Mutating a minibinder against a Strongyloidea RNA-directed DNA polymerase

Our target is an RNA-directed DNA polymerase from Strongyloidea, possibly just one domain of it: MKLKASKCEFARKEIKFLGFVLSKEGIRPNPEKTRAIDDYPTNRNPTDIKAFLGICSFFRRFVHNFAAIASPLTALTKKDAPFIWTAECEDAMRRLKEALTTAPILVAPTLGLPFVIETDSCGKAVAGVLKQEQDEHLKVIAYASRTLNVHESRYPAIELEALGVVFAVQKFRPYIDGAQCTVITDHAPLKALLHRKDLTGRLTKPGKANVVCDTLSRHPPQVNATQTGTNTESTIDLSSPDIIDSIKEEQNKTPWIASYKQAIENDEPNPYVRDYIILNGILYKLPEKVYQDPQIILPEDSDIKNTHQASA

Our starting minibinder is: MYKEILRRLKEVAKRPRDEESRKELLEILREAIKINDPEFFEDIFFFAFQFYFQEYLEPLIEIYEEFERLR

A model of the two together, with the target as the first chain:
Amino acid sequence: MKLKASKCEFARKEIKFLGFVLSKEGIRPNPEKTRAIDDYPTNRNPTDIKAFLGICSFFRRFVHNFAAIASPLTALTKKDAPFIWTAECEDAMRRLKEALTTAPILVAPTLGLPFVIETDSCGKAVAGVLKQEQDEHLKVIAYASRTLNVHESRYPAIELEALGVVFAVQKFRPYIDGAQCTVITDHAPLKALLHRKDLTGRLTKPGKANVVCDTLSRHPPQVNATQTGTNTESTIDLSSPDIIDSIKEEQNKTPWIASYKQAIENDEPNPYVRDYIILNGILYKLPEKVYQDPQIILPEDSDIKNTHQASA
Amino acid sequence: MYKEILRRLKEVAKRPRDEESRKELLEILREAIKINDPEFFEDIFFFAFQFYFQEYLEPLIEIYEEFERLR
């Protein structure tokens, strides 16, 4: 005889189903399931690890950075991996148990309200948190993460941050598609990288993200610039609207720069502009290596750096 | 196929209390099972579950049990 717990007391209080507890406040892991995880014995072989990870992974949407936390254990399950139980493995197991026994309630999204995605990347994993302000409180809707493959784990920090944003936007598409969304990252240039049509190199494939997001940086905007003709490099502080407007004016009155901006804005296939992007109305040159910062293009006759240049 | 399923999912979510929208949700989830991408199904199922469980729990259970049998 097959017993189902799905029909208990839904109208009055909490309901237990599929290892979750359901209430008006949202969804959280069933304490009986998290206790079973907390009591799970020390792993002795790859089969034990796979069983433990399988149980934990069922609740991964409740755990910030699940893939990163689990990575020492996941590594032991790979084909031909030697089974070596390290201090890192013990710590990973302890951290997973703690994360699941203290897992937060995930609230239901409210349609019509904007979303916030916070991304985090490291050498082992990328992660995202989907949040939404409800009743003047920022609430967590879901966590997501995945491990990096061998090639991705070797990416520079800016490429990893970009990969994390693409991962999170793609993972949370059921929620954010057709909605306003803000993505919070550590790198100011990422908005431009995400809007490149031909981002097929080592970073991402942006054509699969049909979401309009506003990207914010946690750091003040200090940007490099190169003055064409002399190939002089400098650093410009974009905190002043006056300097932004001055740069835009100089670029727009310079015919070849204006032509490049028009080609990029019209999304035309043009090999000469593939190394350029537009951020906030300003043309930048992308460096040969993505881990370096883009540079503002200044015309040969620009005097902006003479007026506002302050550092090196 | 993924893009069409996501578009339809957003449309039903606009009117979550409407009976026709609820029926369409179940069709969307059944079609997602046929894609044979368990991770994608788990993502859209959790979205539907998170949004609809208070009023539409039993049909969601049936769909998940069907998914479990077929994978």
């Amino acid at each position: 005889m097959k017993l189902k717990a799905s029909k208990c007391e839904f109208a009055r209080k909490e309901i237990k189903f599929l290892g979750f507890v359901l209430s008006k406040e949202g969804i959280r892991p069933n304490p009986e399931k998290t206790r079973a995880i907390d009591d799970y014995p020390t792993n002795r072989n790859p089969t034990d690890i796979k069983a433990f990870l399988g149980i934990c992974s069922f609740f991964r949407r409740f755990v910030h950075n699940f893939a990163a936390i689990a990575s020492p254990l996941t590594a032991l399950t790979k084909k031909d991996a030697p089974f070596i139980w390290t201090a890192e493995c013990e710590d990973a197991m302890r951290r997973l148990k703690e994360a699941l026994t203290t897992a937060p309630i995930l609230v239901a999204p409210t349609l019509g309200l904007p979303f916030v995605i916070e991304t985090d990347s490291c050498g082992k994993a990328v992660a995202g948190v989907l949040k939404q302000e409800q009743d003047e409180h920022l609430k967590v809707i879901a966590y997501a993460s995945r491990t990096l493959n061998v090639h991705e784990s070797r990416y520079p920090a800016i490429e990893l941050e970009a990969l994390g944003v693409v991962f999170a936007v793609q993972k949370f598409r059921p929620y954010i598609d057709g909605a306003q969304c803000t993505v919070i990252t550590d790198h100011a240039p990422l908005k431009a990288l995400l809007h490149r049509k031909d981002l097929t190199g080592r970073l991402t494939k942006p054509g699969k993200a049909n979401v309009v997001c506003d990207t914010l940086s946690r750091h003040p905007p200090q940007v490099n610039a190169t003055q064409t003709g002399t190939n002089t490099e400098s650093t410009i502080d974009l905190s002043s609207p006056d300097i932004i407007d001055s740069i835009k004016e100089e670029q727009n009155k310079t015919p070849w720069i204006a032509s490049y901006k028009q080609a990029i804005e019209n999304d035309e296939p043009n090999p000469y502009v593939r190394d350029y992007i537009i951020l906030n109305g300003i043309l930048y040159k992308l460096p040969e290596k993505v881990y370096q910062d883009p540079q503002i293009i200044l015309p040969e006759d620009s005097d902006i750096k003479n007026t506002h240049q302050a550092s090196a | 196929m993924y893009k069409e399923i996501l578009r339809r999912l957003k449309e039903v979510a606009k009117r979550p209390r409407d009976e026709e929208s609820r029926k369409e949700l179940l069709e969307i989830l059944r079609e997602a099972i046929k894609i044979n991408d368990p991770e994608f199904f788990e993502d859209i199922f959790f979205f539907a579950f998170q949004f609809y469980f208070q009023e539409y729990l039993e049909p969601l259970i049936e769909i998940y049990e069907e998914f479990e049998r077929l994978r």

Every structure and binding effect here is a computed prediction, and none has been measured.

We begin with Gln50→Glu/Gln54→Asp/Leu57→Lys, and predicted affinity falls far below that of the starting design. Originally, the binder's Gln50 hydrogen-bonds to the target's Tyr175 and to the backbone of Val107 and Ile141. Its Gln54 bonds to the backbone of target Ser23, and its Leu57 rests against target Ile15 and Leu22. The mutant cannot be placed reliably. Charges may be costly at these neutral contacts, but we cannot single one out.

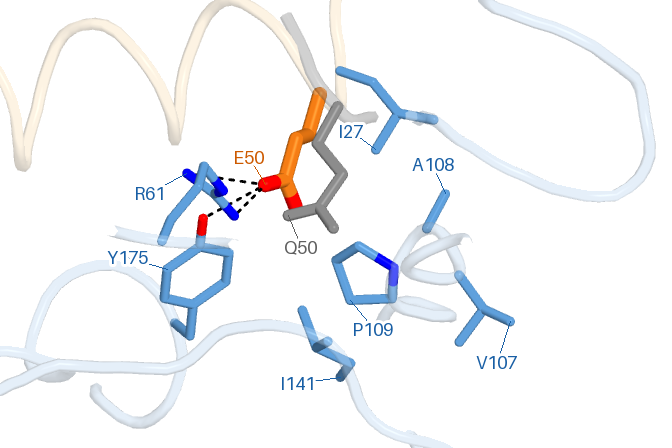
Gln50→Glu near target Val107, Ile141 and Tyr175, with the old side chain gray, the new one orange and target residues blue. Each close-up shows one of several predicted models, with close polar atoms joined by dashes; only those that persist from model to model count as bonds in the text.

Versus the starting design, Phe47→Leu/Ile61→Glu is predicted to bind about equally well. Leucine touches the target's Pro174 and Tyr175 just as phenylalanine does, and glutamate keeps isoleucine's contact with target Phe17, although binder Lys10 loses touch with target Asp177. Both positions seem to allow some latitude. We stay with the starting design.

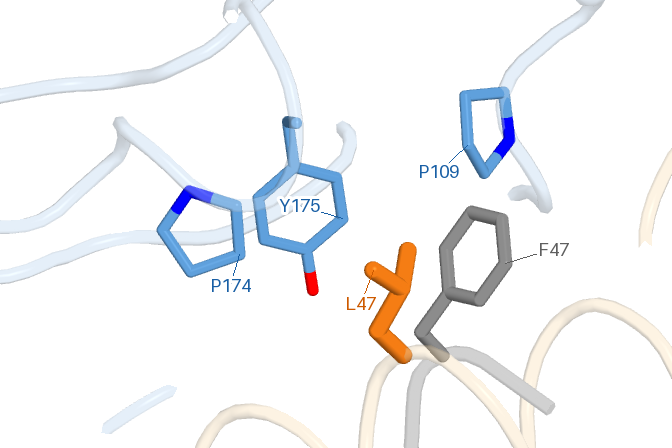
Phe47→Leu beside target Pro174 and Tyr175.

With Gln50→His alone, the binder's hold is expected to loosen, and its position becomes uncertain. Histidine can form hydrogen bonds too, but its rigid ring probably cannot reproduce the way glutamine's amide reaches the target's Val107, Ile141 and Tyr175 together.

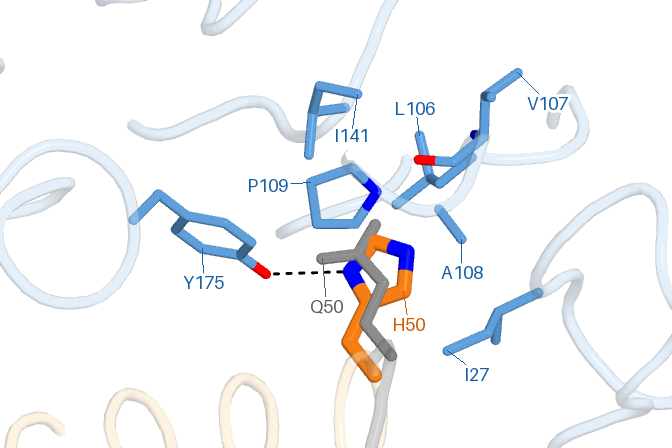
Gln50→His among target Val107, Ile141 and Tyr175.

The Lys3→Gln/Asp43→Glu mutant performs worse in prediction than the starting design. Binder Lys3 has no lasting target contact, whereas Asp43 forms salt bridges with the target's Arg61 and Lys171. Glutamate keeps the charge but adds a carbon, which may spoil that geometry. With two mutations and no dependable model of the complex, that remains a suspicion.

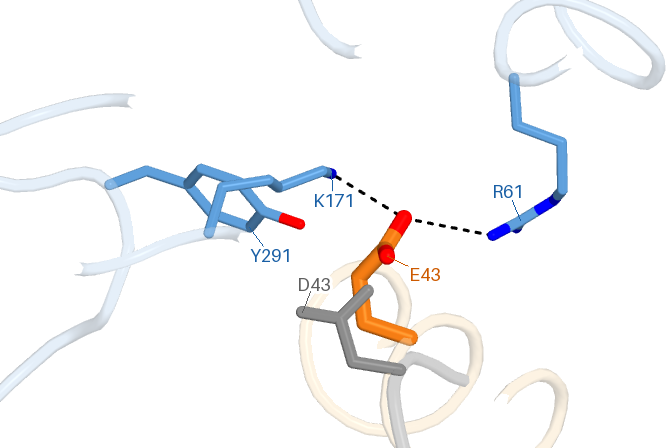
Asp43→Glu near target Arg61 and Lys171.

After Lys10→Arg, predicted affinity stands above that of the starting design. Lysine, on the binder's first helix, simply lies against the target's Asp177. Arginine keeps that contact and adds a hydrogen bond to the same residue's backbone, plausibly because its broad guanidinium group offers more donors. We carry this forward as the best design so far.

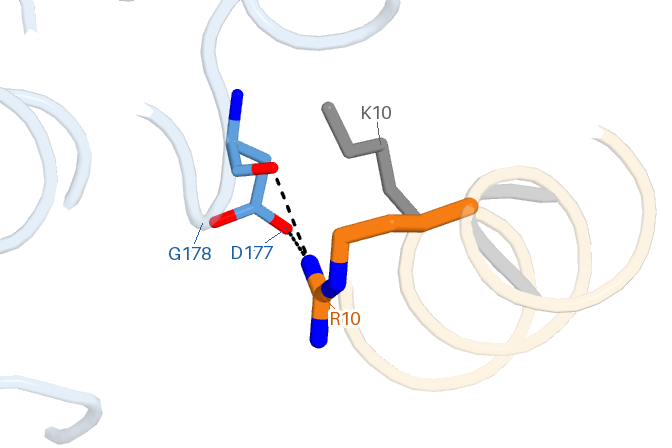
Lys10→Arg near target Asp177 and Gly178, with the old binder overlaid on the new pose.

Compared with that design, Lys14→Arg/Gln50→Met is predicted to bind far worse. Binder Lys14 only grazes target Leu111, while Gln50 makes its familiar hydrogen bonds. Methionine is similar in size to glutamine but lacks the amide, and no clear binding arrangement emerges. Given the histidine result, position 50 is the likelier cause.

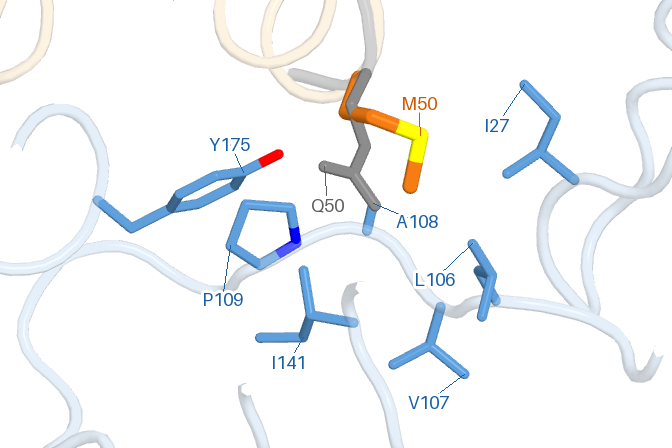
Gln50→Met among target Val107, Ile141 and Tyr175.

With Tyr2→Glu/Phe49→Trp, we expect the hold to loosen greatly. Binder Tyr2 makes no consistent contact, but Phe49 sits in a hydrophobic patch formed by the target's Phe17, Phe20, Leu22 and Ile27. Tryptophan may be too bulky there, though the mutant's placement is too uncertain to tell, and the other mutation could contribute.

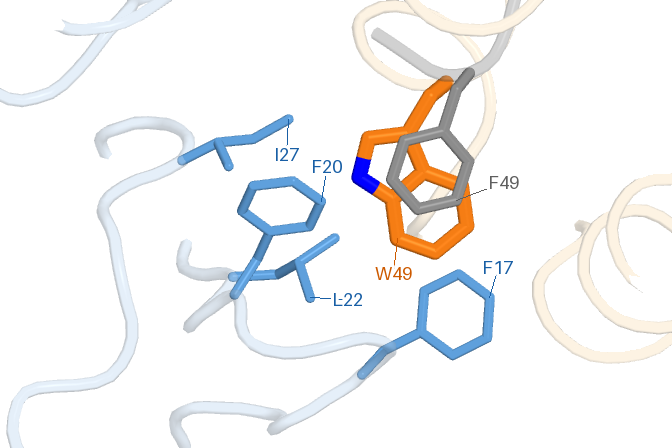
Phe49→Trp at target Phe17, Phe20, Leu22 and Ile27.

The Tyr2→Asp/Glu39→Arg mutant is modelled as performing worse than the best design so far, and it adopts a different pose. Binder position 2 has no stable contact before or after. Glu39 lightly touches target Lys171, and arginine finds no regular partner. Reversing the charge near a lysine could hurt, but these sparse contacts explain little.

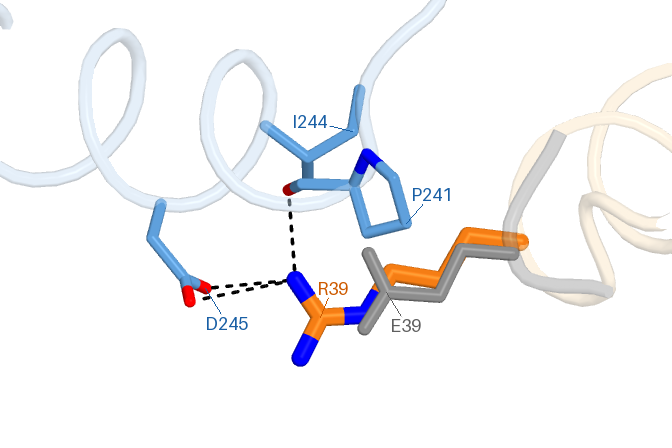
Glu39→Arg with target Pro241, Ile244 and Asp245, the old binder overlaid on the new pose.

Predicted affinity after Phe46→Gln/Phe53→Met drops far below that of the best design so far. Binder Phe46 lies against the target's Ile27, Arg61 and Leu106, and Phe53 covers target Leu22, Ser23, Gly26 and Ile27. Without the two rings, the complex cannot be modelled with confidence. A polar amide may be a poor match for the largely greasy surroundings of position 46.

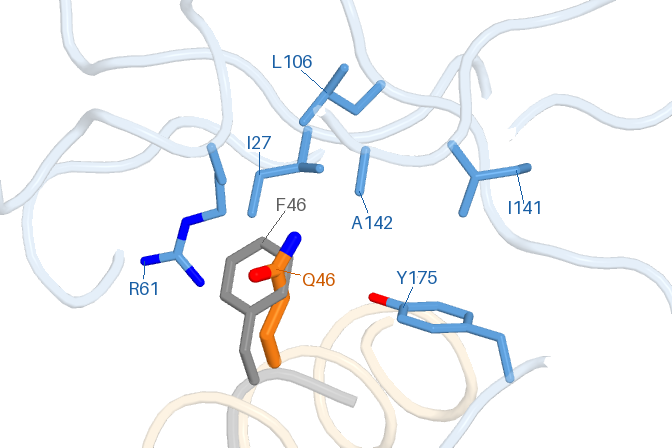
Phe46→Gln near target Ile27, Arg61 and Leu106.

Versus the best design so far, Leu6→Tyr/Asp43→Glu/Gln54→Glu is computed to bind worse. Tyrosine keeps leucine's contacts with target Arg173 and Pro174, while binder position 54 loses its faint contact with target Ser23 and Lys24. Glu43 still pairs with target Lys171, but no longer with Arg61, which supports our earlier suspicion. The pose also shifts: binder Phe45 gains target Phe17, but binder Glu42 loses a backbone hydrogen bond with target Arg61, and binder Arg10 approaches the like charge of target Arg274. Several things could therefore be responsible.

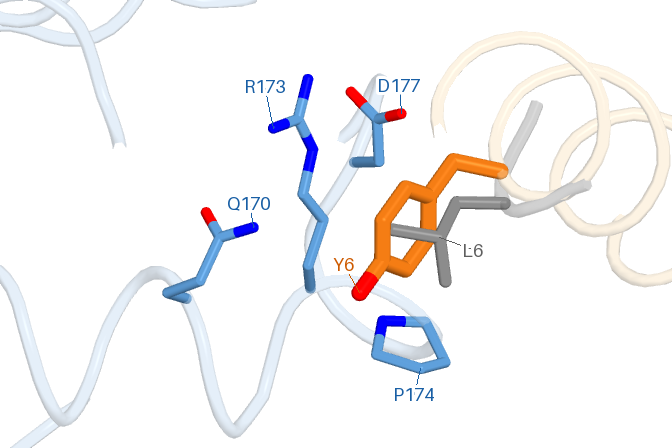
Leu6→Tyr beside target Arg173 and Pro174, with the old binder overlaid on the new pose.

Introduce Ile44→Ala/Phe46→Leu, and the predicted hold weakens sharply, leaving no trustworthy pose. Binder Ile44 only brushes target Pro174, so the loss of Phe46's broad contact looks more important. Hydrophobicity alone may not suffice there, although shrinking Ile44 might also disturb the binder's own core.

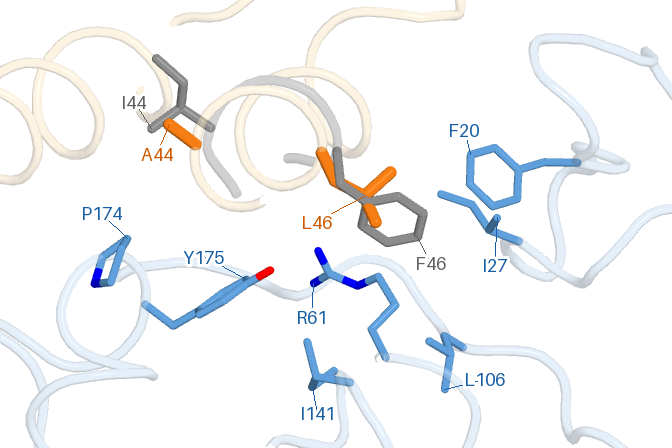
Ile44→Ala/Phe46→Leu with target Ile27, Arg61, Leu106 and Pro174.

The Phe49→Ala/Leu57→Pro/Ile61→Glu mutant is predicted to outperform the best design so far. Alanine gives up most of phenylalanine's contact with the hydrophobic patch. Proline keeps target Ile15 and trades Leu22 for Phe17, and glutamate touches target Leu18 as well as Phe17. As the pose shifts, binder Phe45 reaches target Phe17 and Leu18, and binder Phe46 reaches target Phe62. Less bulk may let these neighboring rings settle in, but no mutation is tested alone. We keep all three.

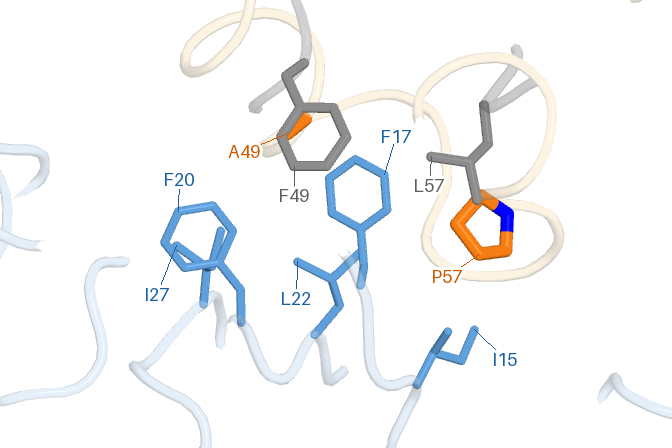
Phe49→Ala/Leu57→Pro beside target Ile15, Phe17 and Leu22.

After Phe46→Trp/Gln50→Val, computed affinity stands far below that of this new best design. Tryptophan picks up the target's Phe17 and Leu18 but loses Phe62 and Leu106. Valine touches only target Ala108 and makes none of glutamine's hydrogen bonds. In the shifted pose, binder Asp43 also loses its salt bridge with target Arg61. Extra aromatic surface apparently cannot make up for those losses.

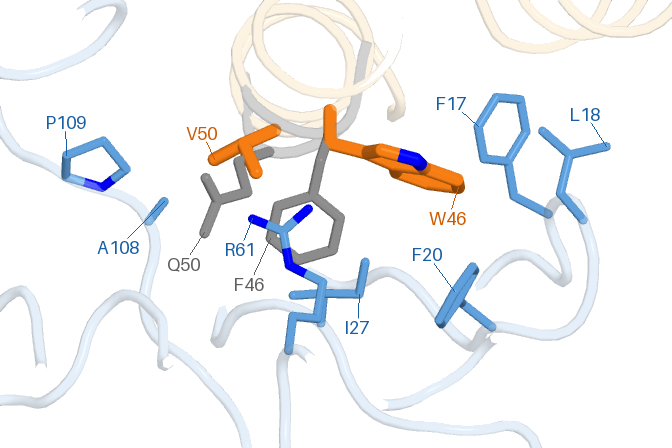
Phe46→Trp/Gln50→Val near target Phe17, Arg61 and Ala108.

Versus the best design so far, Leu6→Phe/Phe53→Gly is predicted to bind better. Phenylalanine meets target Arg173 and Pro174, as leucine does, perhaps with a broader face. Binder Phe53 by now only skims target Ile15 and Leu22, so glycine, still just touching Leu22, has little to lose. The pose adjusts, bringing binder Arg10 against target Pro174 and binder Gln54 against target Ser23, while binder Gln50 leaves target Pro109. We cannot divide the credit, and both mutations stay.

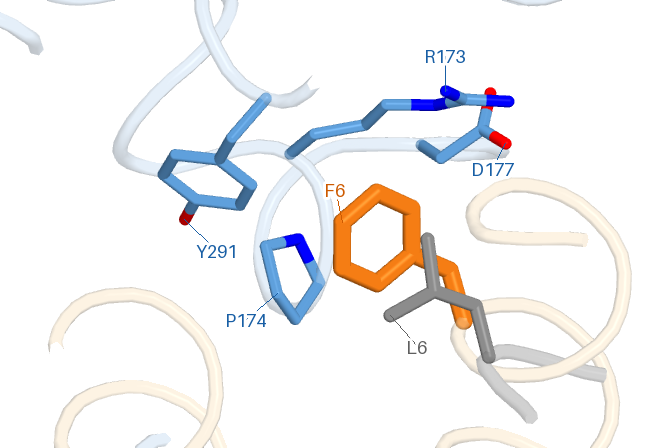
Leu6→Phe beside target Arg173 and Pro174.

That gives us the best design overall, carrying Leu6→Phe/Lys10→Arg/Phe49→Ala/Phe53→Gly/Leu57→Pro/Ile61→Glu. Its interface is confidently modelled, and it is predicted to bind far better than the starting design.

Its sequence is: MYKEIFRRLREVAKRPRDEESRKELLEILREAIKINDPEFFEDIFFFAAQFYGQEYPEPLEEIYEEFERLR

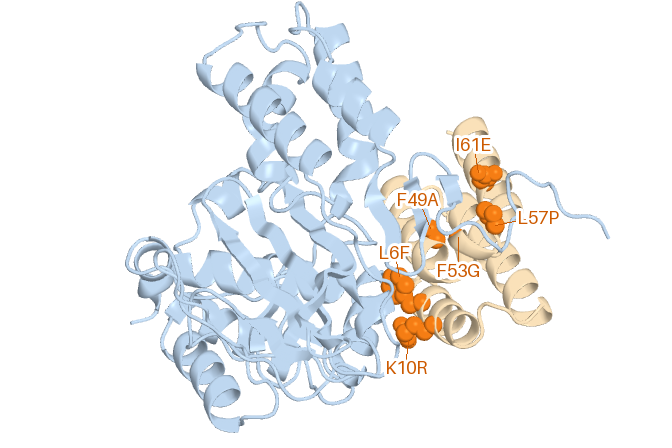
The whole final complex, with the target pale blue, the binder pale orange and side chains that differ from the start as orange spheres.

So what does this target want? The predictions favor three anchors on the binder's third helix: glutamine at 50, bonding to target Tyr175 and the backbone of Val107 and Ile141; phenylalanine at 46, against target Phe20, Ile27, Arg61, Phe62 and Leu106; and aspartate at 43, bridging target Arg61 and Lys171. On the first helix, they favor arginine at 10, which ends up in a salt bridge with target Asp177.

Around these anchors, the models favor hydrophobic side chains at binder positions 6, 47 and 51, covering the target's Pro174, Tyr175, Pro109 and Leu111, and Phe45 against target Phe17 and Leu18. Small residues at binder positions 49 and 53 fare well in the company of Pro57, Glu61 and Phe6. What they suggest avoiding is replacing Gln50 or Phe46, lengthening Asp43 and, more tentatively, enlarging position 49 or putting a positive charge at 39, near target Lys171.